A helical binder had two kinds of chemistry to satisfy at this site: nonpolar side chains exposed on the target's helices, and the acidic and basic groups that surrounded them and continued into a loop. Covering the first without stranding the second away from water or a partner was the problem. The target was a co-chaperone DjlA N-terminal domain-containing protein from the Bacteroidota/Chlorobiota group, possibly a single domain of it. All structures and binding outcomes described here were computed rather than measured.

Target sequence: MEINQFTKDEKLALVGLIEHLLMADNVVSYEETEALRNVVSELGEHDYRSLIHDYKSIIENIDSFKQFLMNIERQEAREVIYGTLFEIAEADFFDENESELLDWLAKEWDLDISINKDETSI

Starting minibinder, 71 residues: NEKEEIRETLIALRILLERQMEKQMKKLAKVMEEEEEEENAEEKIREIIAKLMPLAAMYIIVNMMLEILNQ

A model of the two together, with the target as the first chain:
């Protein structure tokens, strides 16, 4: 599934989550730029910026954003969103706040992503 | 389509630079609101500006490169 096939709510979720990651504790790196380039290629710059504007005007705080995120139900879209965020967060060496957000999201969206971290438990 | 890939990379880089500059601008606004001791506030402001200057320079360059590519 590709990002250009997302609903507007799915695109808003993706872009809003990216905004949170970039504002947490980011450096400008080639790896981070490359991860973001794929998103920009699929959406176009105009739509990406429009989604940032909509996100900022609709979402008042992290709690209301988390409630919005629970309304994203399509599992294929959830997986693509999480994978995209993981690439961006990995480029920043997983700041503690980024790790907490991603862990929460994986649990709420019932994502199967814990293999590398908990391999000894299997 | 190498030209399109370069343009998309520059757009992504522009977005990242904007986010980093906004982050520093928010730190600056916070320092100015807190009414901290004069000497501590001045040092924090200088540190923020020192980070902003190279970001702004790169931002200008990226915008110039995108203008060239859009001709």
């Amino acid at each position: 599934m590709e990002i250009n096939q997302f609903t507007k709510d799915e695109k808003l979720a993706l872009v809003g989550l990216i905004e949170h990651l970039l504002m947490a504790d980011n450096v400008v790196s080639y790896e981070e730029t490359e991860a973001l380039r794929n998103v920009v290629s699929e959406l176009g710059e105009h739509d990406y910026r429009s989604l940032i504007h909509d996100y900022k005007s609709i979402i008042e705080n992290i709690d209301s954003f988390k409630q919005f995120l629970m309304n994203i139900e399509r599992q294929e879209a959830r997986e693509v969103i999480y994978g995209t965020l993981f690439e961006i967060a990995e480029a920043d060496f997983f700041d503690e706040n980024e790790s907490e957000l991603l862990d929460w999201l994986a649990k709420e969206w019932d994502l199967d992503i814990s293999i590398n971290k908990d391999e000894t438990s299997i | 389509n190498e030209k399109e890939e370069i343009r998309e990379t520059l757009i992504a880089l522009r977005i990242l630079l904007e986010r980093q500059m906004e982050k520093q601008m928010k730190k600056l606004a916070k320092v100015m609101e807190e009414e901290e001791e004069e000497e501590n506030a001045e040092e924090k402001i200088r540190e923020i500006i020192a980070k902003l200057m190279p970001l702004a320079a790169m931002y200008i360059i990226v915008n110039m490169m995108l203008e060239i590519l859009n001709q």

Each variant was made from, and compared with, the best design so far, called the template.

## Variant 1: R14->P/L17->Y

In the binder's first helix, R14 formed a salt bridge with target E45, and L17 grazed target V28. The variant scored far below the template. No reliable binding mode emerged, plausibly because proline disrupted the helix, although the bulky tyrosine may have contributed.

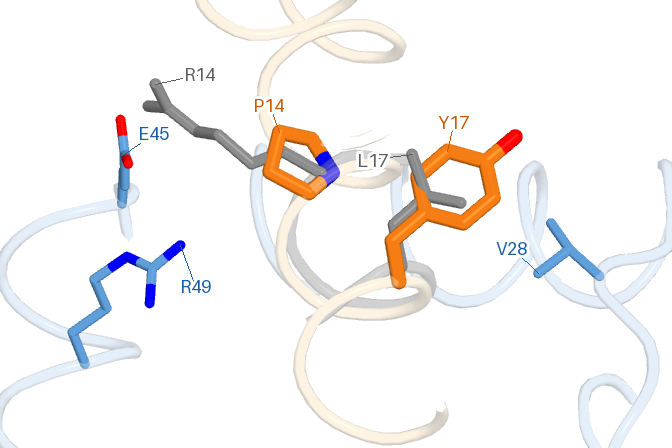
R14->P/L17->Y near target V28, E45 and R49, with old side chains gray, new ones orange and target residues blue. Here and below, any dashes link polar atoms that lie close in one sampled model; the description keeps to bonds found in a majority of the models.

## Variant 2: I11->V/I60->T

Binder I11 rested against target V40 and E45, while I60, in the second helix, made no lasting contact. Together the changes were predicted to be harmless, but were not kept. Valine retained both contacts, suggesting that isoleucine's extra carbon was dispensable.

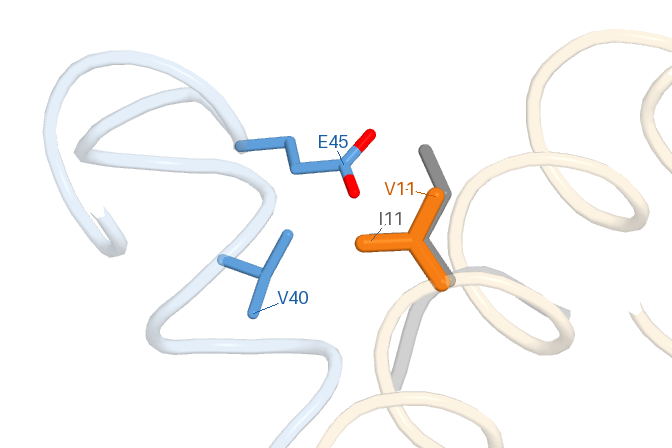
I11->V beside target V40 and E45.

## Variant 3: E5->Y/E18->D

Binder E5 only brushed target R37, and E18 paired with target R49. Predicted affinity was higher, and this variant became the template. Y5 lay against R37 and hydrogen-bonded to target E34, D18 kept the salt bridge, and binder R19 reached target I52. The tyrosine's new contacts offered a likely explanation, though neither change was tested alone.

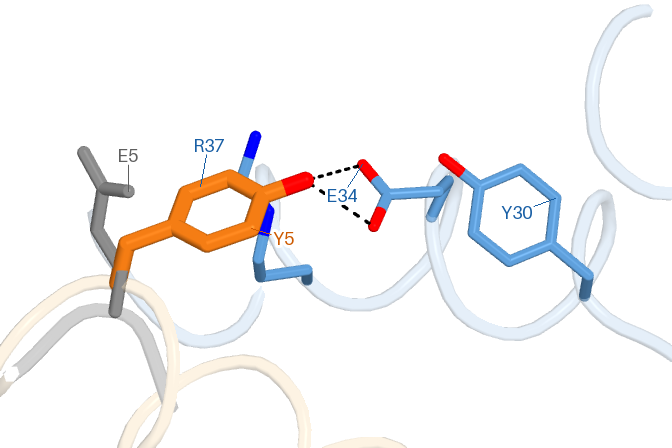
E5->Y with target Y30, E34 and R37.

## Variant 4: A12->V/R14->A

Binder A12 sat against target L36 and R37, and R14 bridged to target E45. This variant underperformed badly in silico. V12 additionally touched target T33 and V40, while A14 lost the bridge. Binder I11, I15 and D18 each lost a contact too, so the branched valine may have wedged the helices apart.

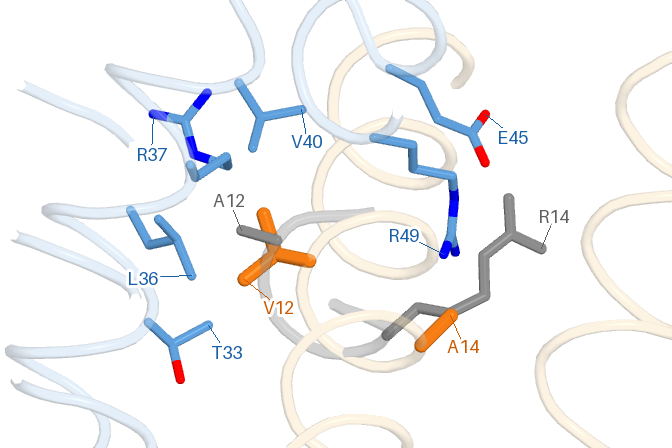
A12->V/R14->A among target T33, L36, R37, V40, E45 and R49.

## Variant 5: R14->E/K51->Q

Binder R14 paired with target E45 but lay near the like-charged target R49; K51, in the second helix, skimmed target N26. The variant scored about level with the template, which was retained. E14 took over R49 from binder D18, and binder R7 picked up E45. The salt bridges had apparently been reshuffled without net gain.

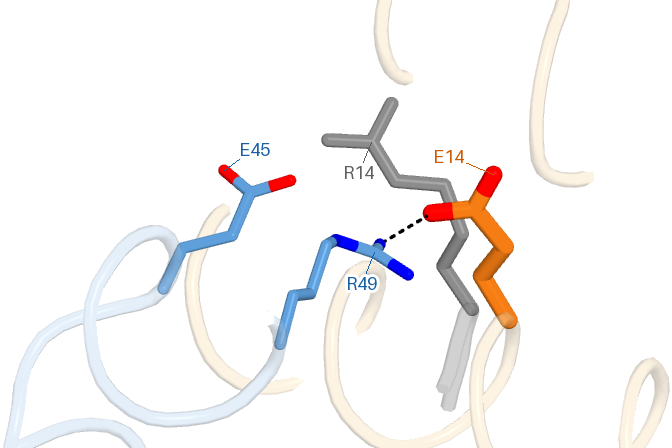
R14->E near target E45 and R49.

## Variant 6: I11->K/K51->S

Binder I11 contacted target V40 and E45, and K51 scarcely reached target N26. Predicted affinity was essentially unchanged, and the template stood. K11 stayed against E45 while binder A12 and I15 covered V40, perhaps offsetting the loss of binder E8's polar bonds and of I15's contact with target L36.

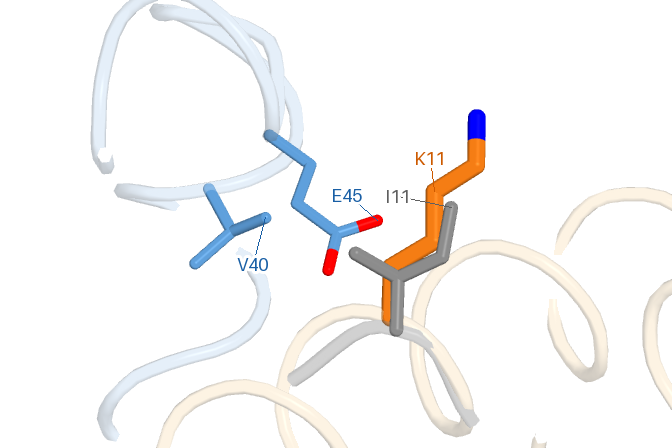
I11->K beside target V40 and E45.

## Variant 7: D18->E/R19->T

Binder D18 paired with target R49. Binder R19 bridged to target E19 and touched target L22, M23 and I52, but sat close to the target's positive K56. The variant outperformed the template in silico and replaced it. The restored E18 held R49, and T19 hydrogen-bonded to E19 while still touching L22 and M23. Relief of the repulsion from K56 may have outweighed the lost salt bridge.

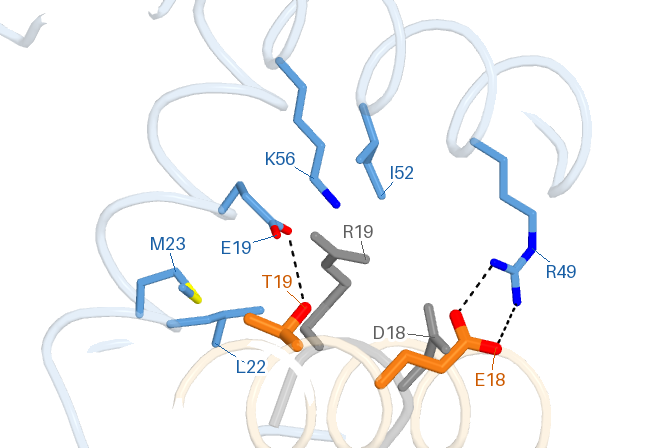
D18->E/R19->T with target E19, L22, M23, R49, I52 and K56.

## Variant 8: Y5->F/A12->I

Binder Y5 engaged target E34 and R37, and A12 faced target L36 and R37. The pair was predicted to be harmful. Lacking a hydroxyl, F5 kept only R37. I12 spread onto target T33 and V40, and binder I15 left L36, as it had with valine at position 12. Crowding, the missing hydrogen bond or both could have been responsible.

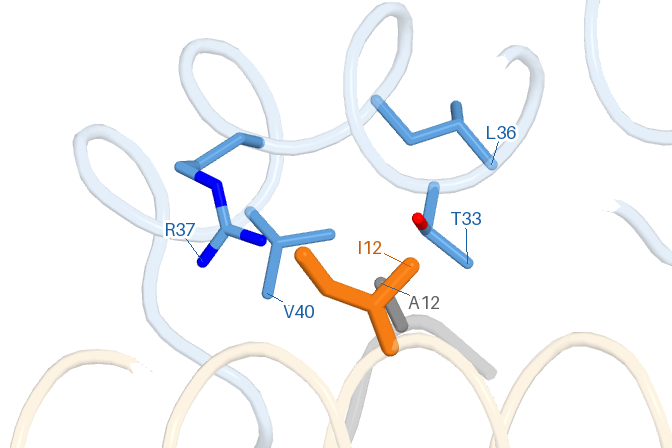
A12->I among target T33, L36, R37 and V40.

## Variant 9: R14->H/T19->H

Binder R14 bridged to target E45, while T19 met target E19, L22 and M23. This variant scored below the template. H14 exchanged the bridge for a hydrogen bond to target R49. H19 kept threonine's partners, but binder Q20 lost its bond to the L22 backbone, hinting that the larger ring displaced its neighbour.

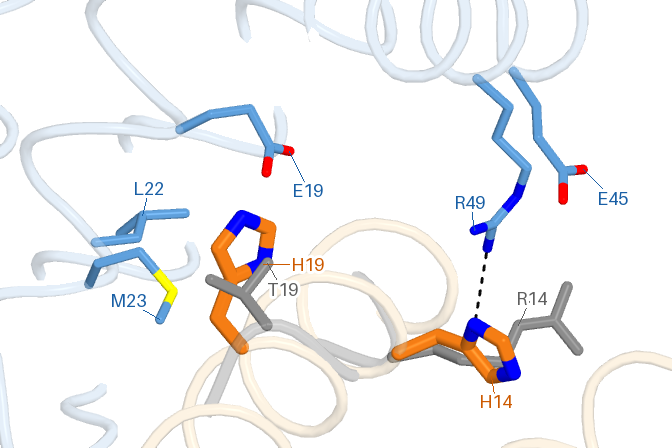
R14->H/T19->H with target E19, L22, M23, E45 and R49.

## Variant 10: Y5->K/I11->R

Binder Y5 bonded to target E34 and leaned on target R37; I11 touched target E45. Predicted affinity fell. R11 remained against E45 without forming a salt bridge, whereas K5 lost E34 and hardly met R37. A flexible cation was probably a poor substitute for a ring lying against arginine.

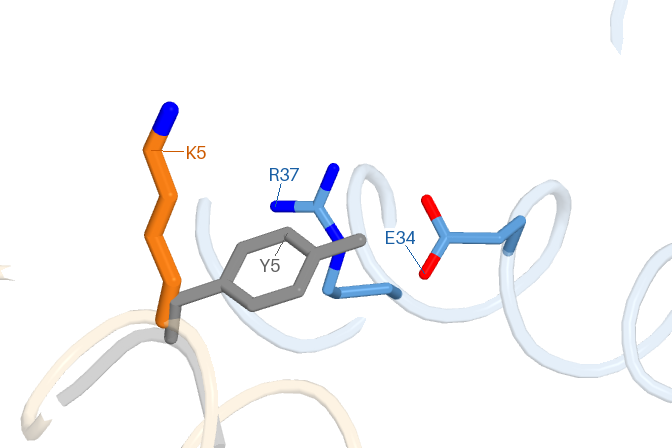
Y5->K near target E34 and R37.

## Variant 11: A12->D/L16->V

Binder A12 abutted target L36 and R37, and L16 nestled among target L22, E32, T33 and L36. The changes were predicted to be very harmful. The binder could not be placed with confidence, so no new contacts could be read. Burying a carboxylate beside L36 and shortening a central nonpolar side chain were both plausible costs.

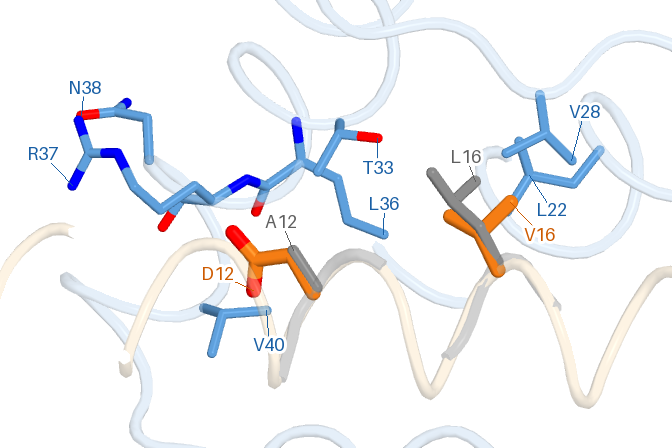
A12->D/L16->V laid onto the template's pose, near target L22, V28, T33, L36, R37 and V40.

## Variant 12: I11->N/L17->W

Binder I11 lay against target E45, and L17 against target V28. Predicted affinity was much lower. Both replacements kept those partners, and binder L13 and I15 even gained contacts, so the modelled interface did not explain the drop.

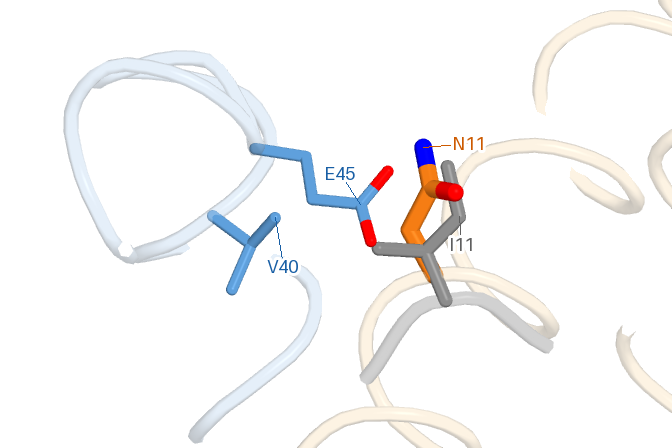
I11->N beside target V40 and E45.

## Variant 13: L16->I/K51->R

Binder L16 was surrounded by target L22, E32, T33 and L36, while K51 had no regular partner. The variant scored above the template, and both changes were carried forward. I16 kept all of leucine's neighbours and added target V28, and binder I11 regained target V40. Since R51 made no lasting contact, a better fit of isoleucine's shape seemed the likelier cause.

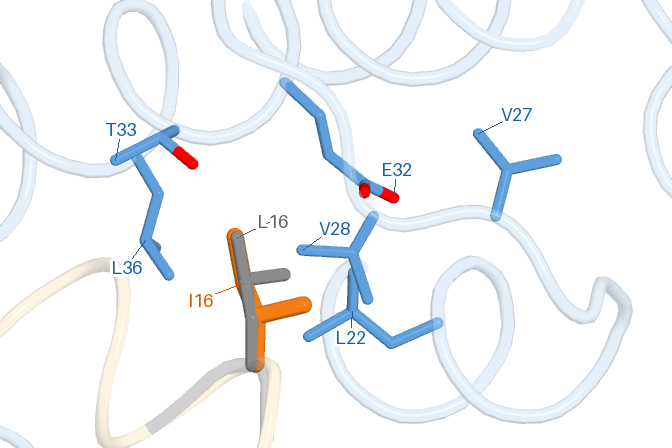
L16->I among target L22, V27, V28, E32, T33 and L36.

## Variant 14: I11->Y/L17->R

Binder I11 covered target V40 and E45, and L17 touched target V28. In silico, the variant underperformed. Those contacts survived, and R17 added a hydrogen bond to the backbone of target N26. However, binder I16 left target E32 and T33, and binder T19 left target M23, suggesting that larger side chains loosened the central packing.

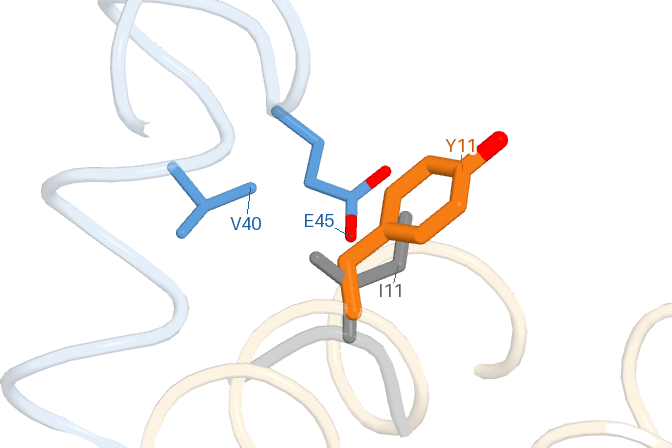
I11->Y beside target V40 and E45.

## Variant 15: Q20->K/K23->G

Both binder residues faced the target's loop. Q20 hydrogen-bonded to the backbone of target L22 and D25, and K23 to that of target M23 and D25, as well as to target N26. The combination was predicted to be helpful and became the template. K20 formed salt bridges with target D25 and E32, bonded to the target backbone at L22, D25 and V27, and lay along N26 and V28. G23 gave up nearly all contact. An ammonium group probably suited this cluster of carboxylates and carbonyls, though glycine's share was not isolated.

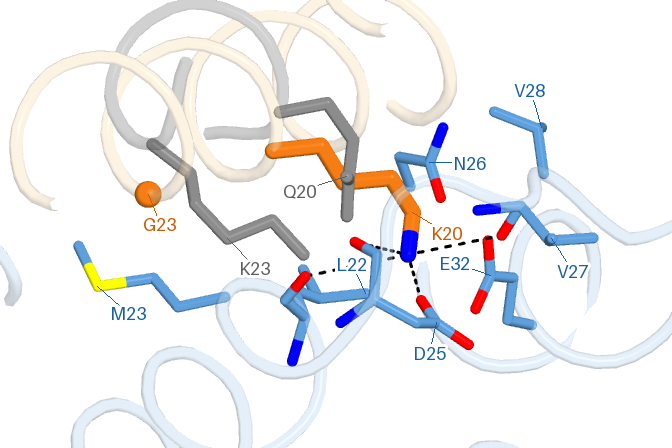
Q20->K/K23->G with target L22, M23, D25, N26, V27, V28 and E32.

## Variant 16: Y5->L/K20->E

Binder Y5 met target E34 and R37, and K20 was held by target D25, E32 and the loop backbone. This variant scored far below the template. No dependable complex was predicted. Glutamate was presumably repelled by the groups that had attracted lysine, and leucine could not supply tyrosine's hydrogen bond.

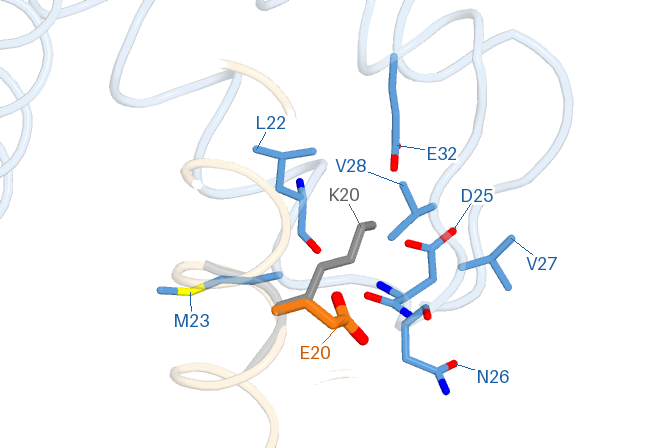
K20->E laid onto the template's pose, near target L22, D25, V27 and E32.

## The resulting design

Variant 15 was the best overall, with predicted affinity far higher than at the start. It carried E5->Y/L16->I/R19->T/Q20->K/K23->G/K51->R.

Final sequence: NEKEYIRETLIALRIILETKMEGQMKKLAKVMEEEEEEENAEEKIREIIARLMPLAAMYIIVNMMLEILNQ

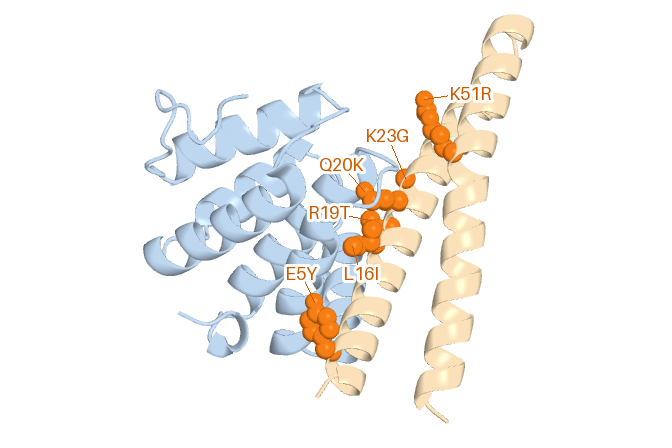
The final complex, with the target pale blue, the binder pale orange and side chains that differ from the start as orange spheres.

The predictions favored a binder whose first helix carried the interface, with the second only touching target N26 and V28. At the centre they favored a small alanine at binder position 12 and nonpolar I15 and I16, all against target L36. Around these lay polar anchors: lysine at 20 for target D25, E32 and the loop backbone, tyrosine at 5 for target E34 and R37, and a compact threonine at 19 for target E19. Binder E8, R14, E18 and E22 paired with target R37, E45, R49 and K56, respectively.

Binder position 11 tolerated valine or lysine, and position 14 glutamate. Because changes came in pairs, the features to avoid remained inferences: the predictions disfavored designs with proline within the binding helix, anything larger than alanine at 12, an aromatic residue or arginine at 17, a replacement for tyrosine at 5, or a negative charge at 20.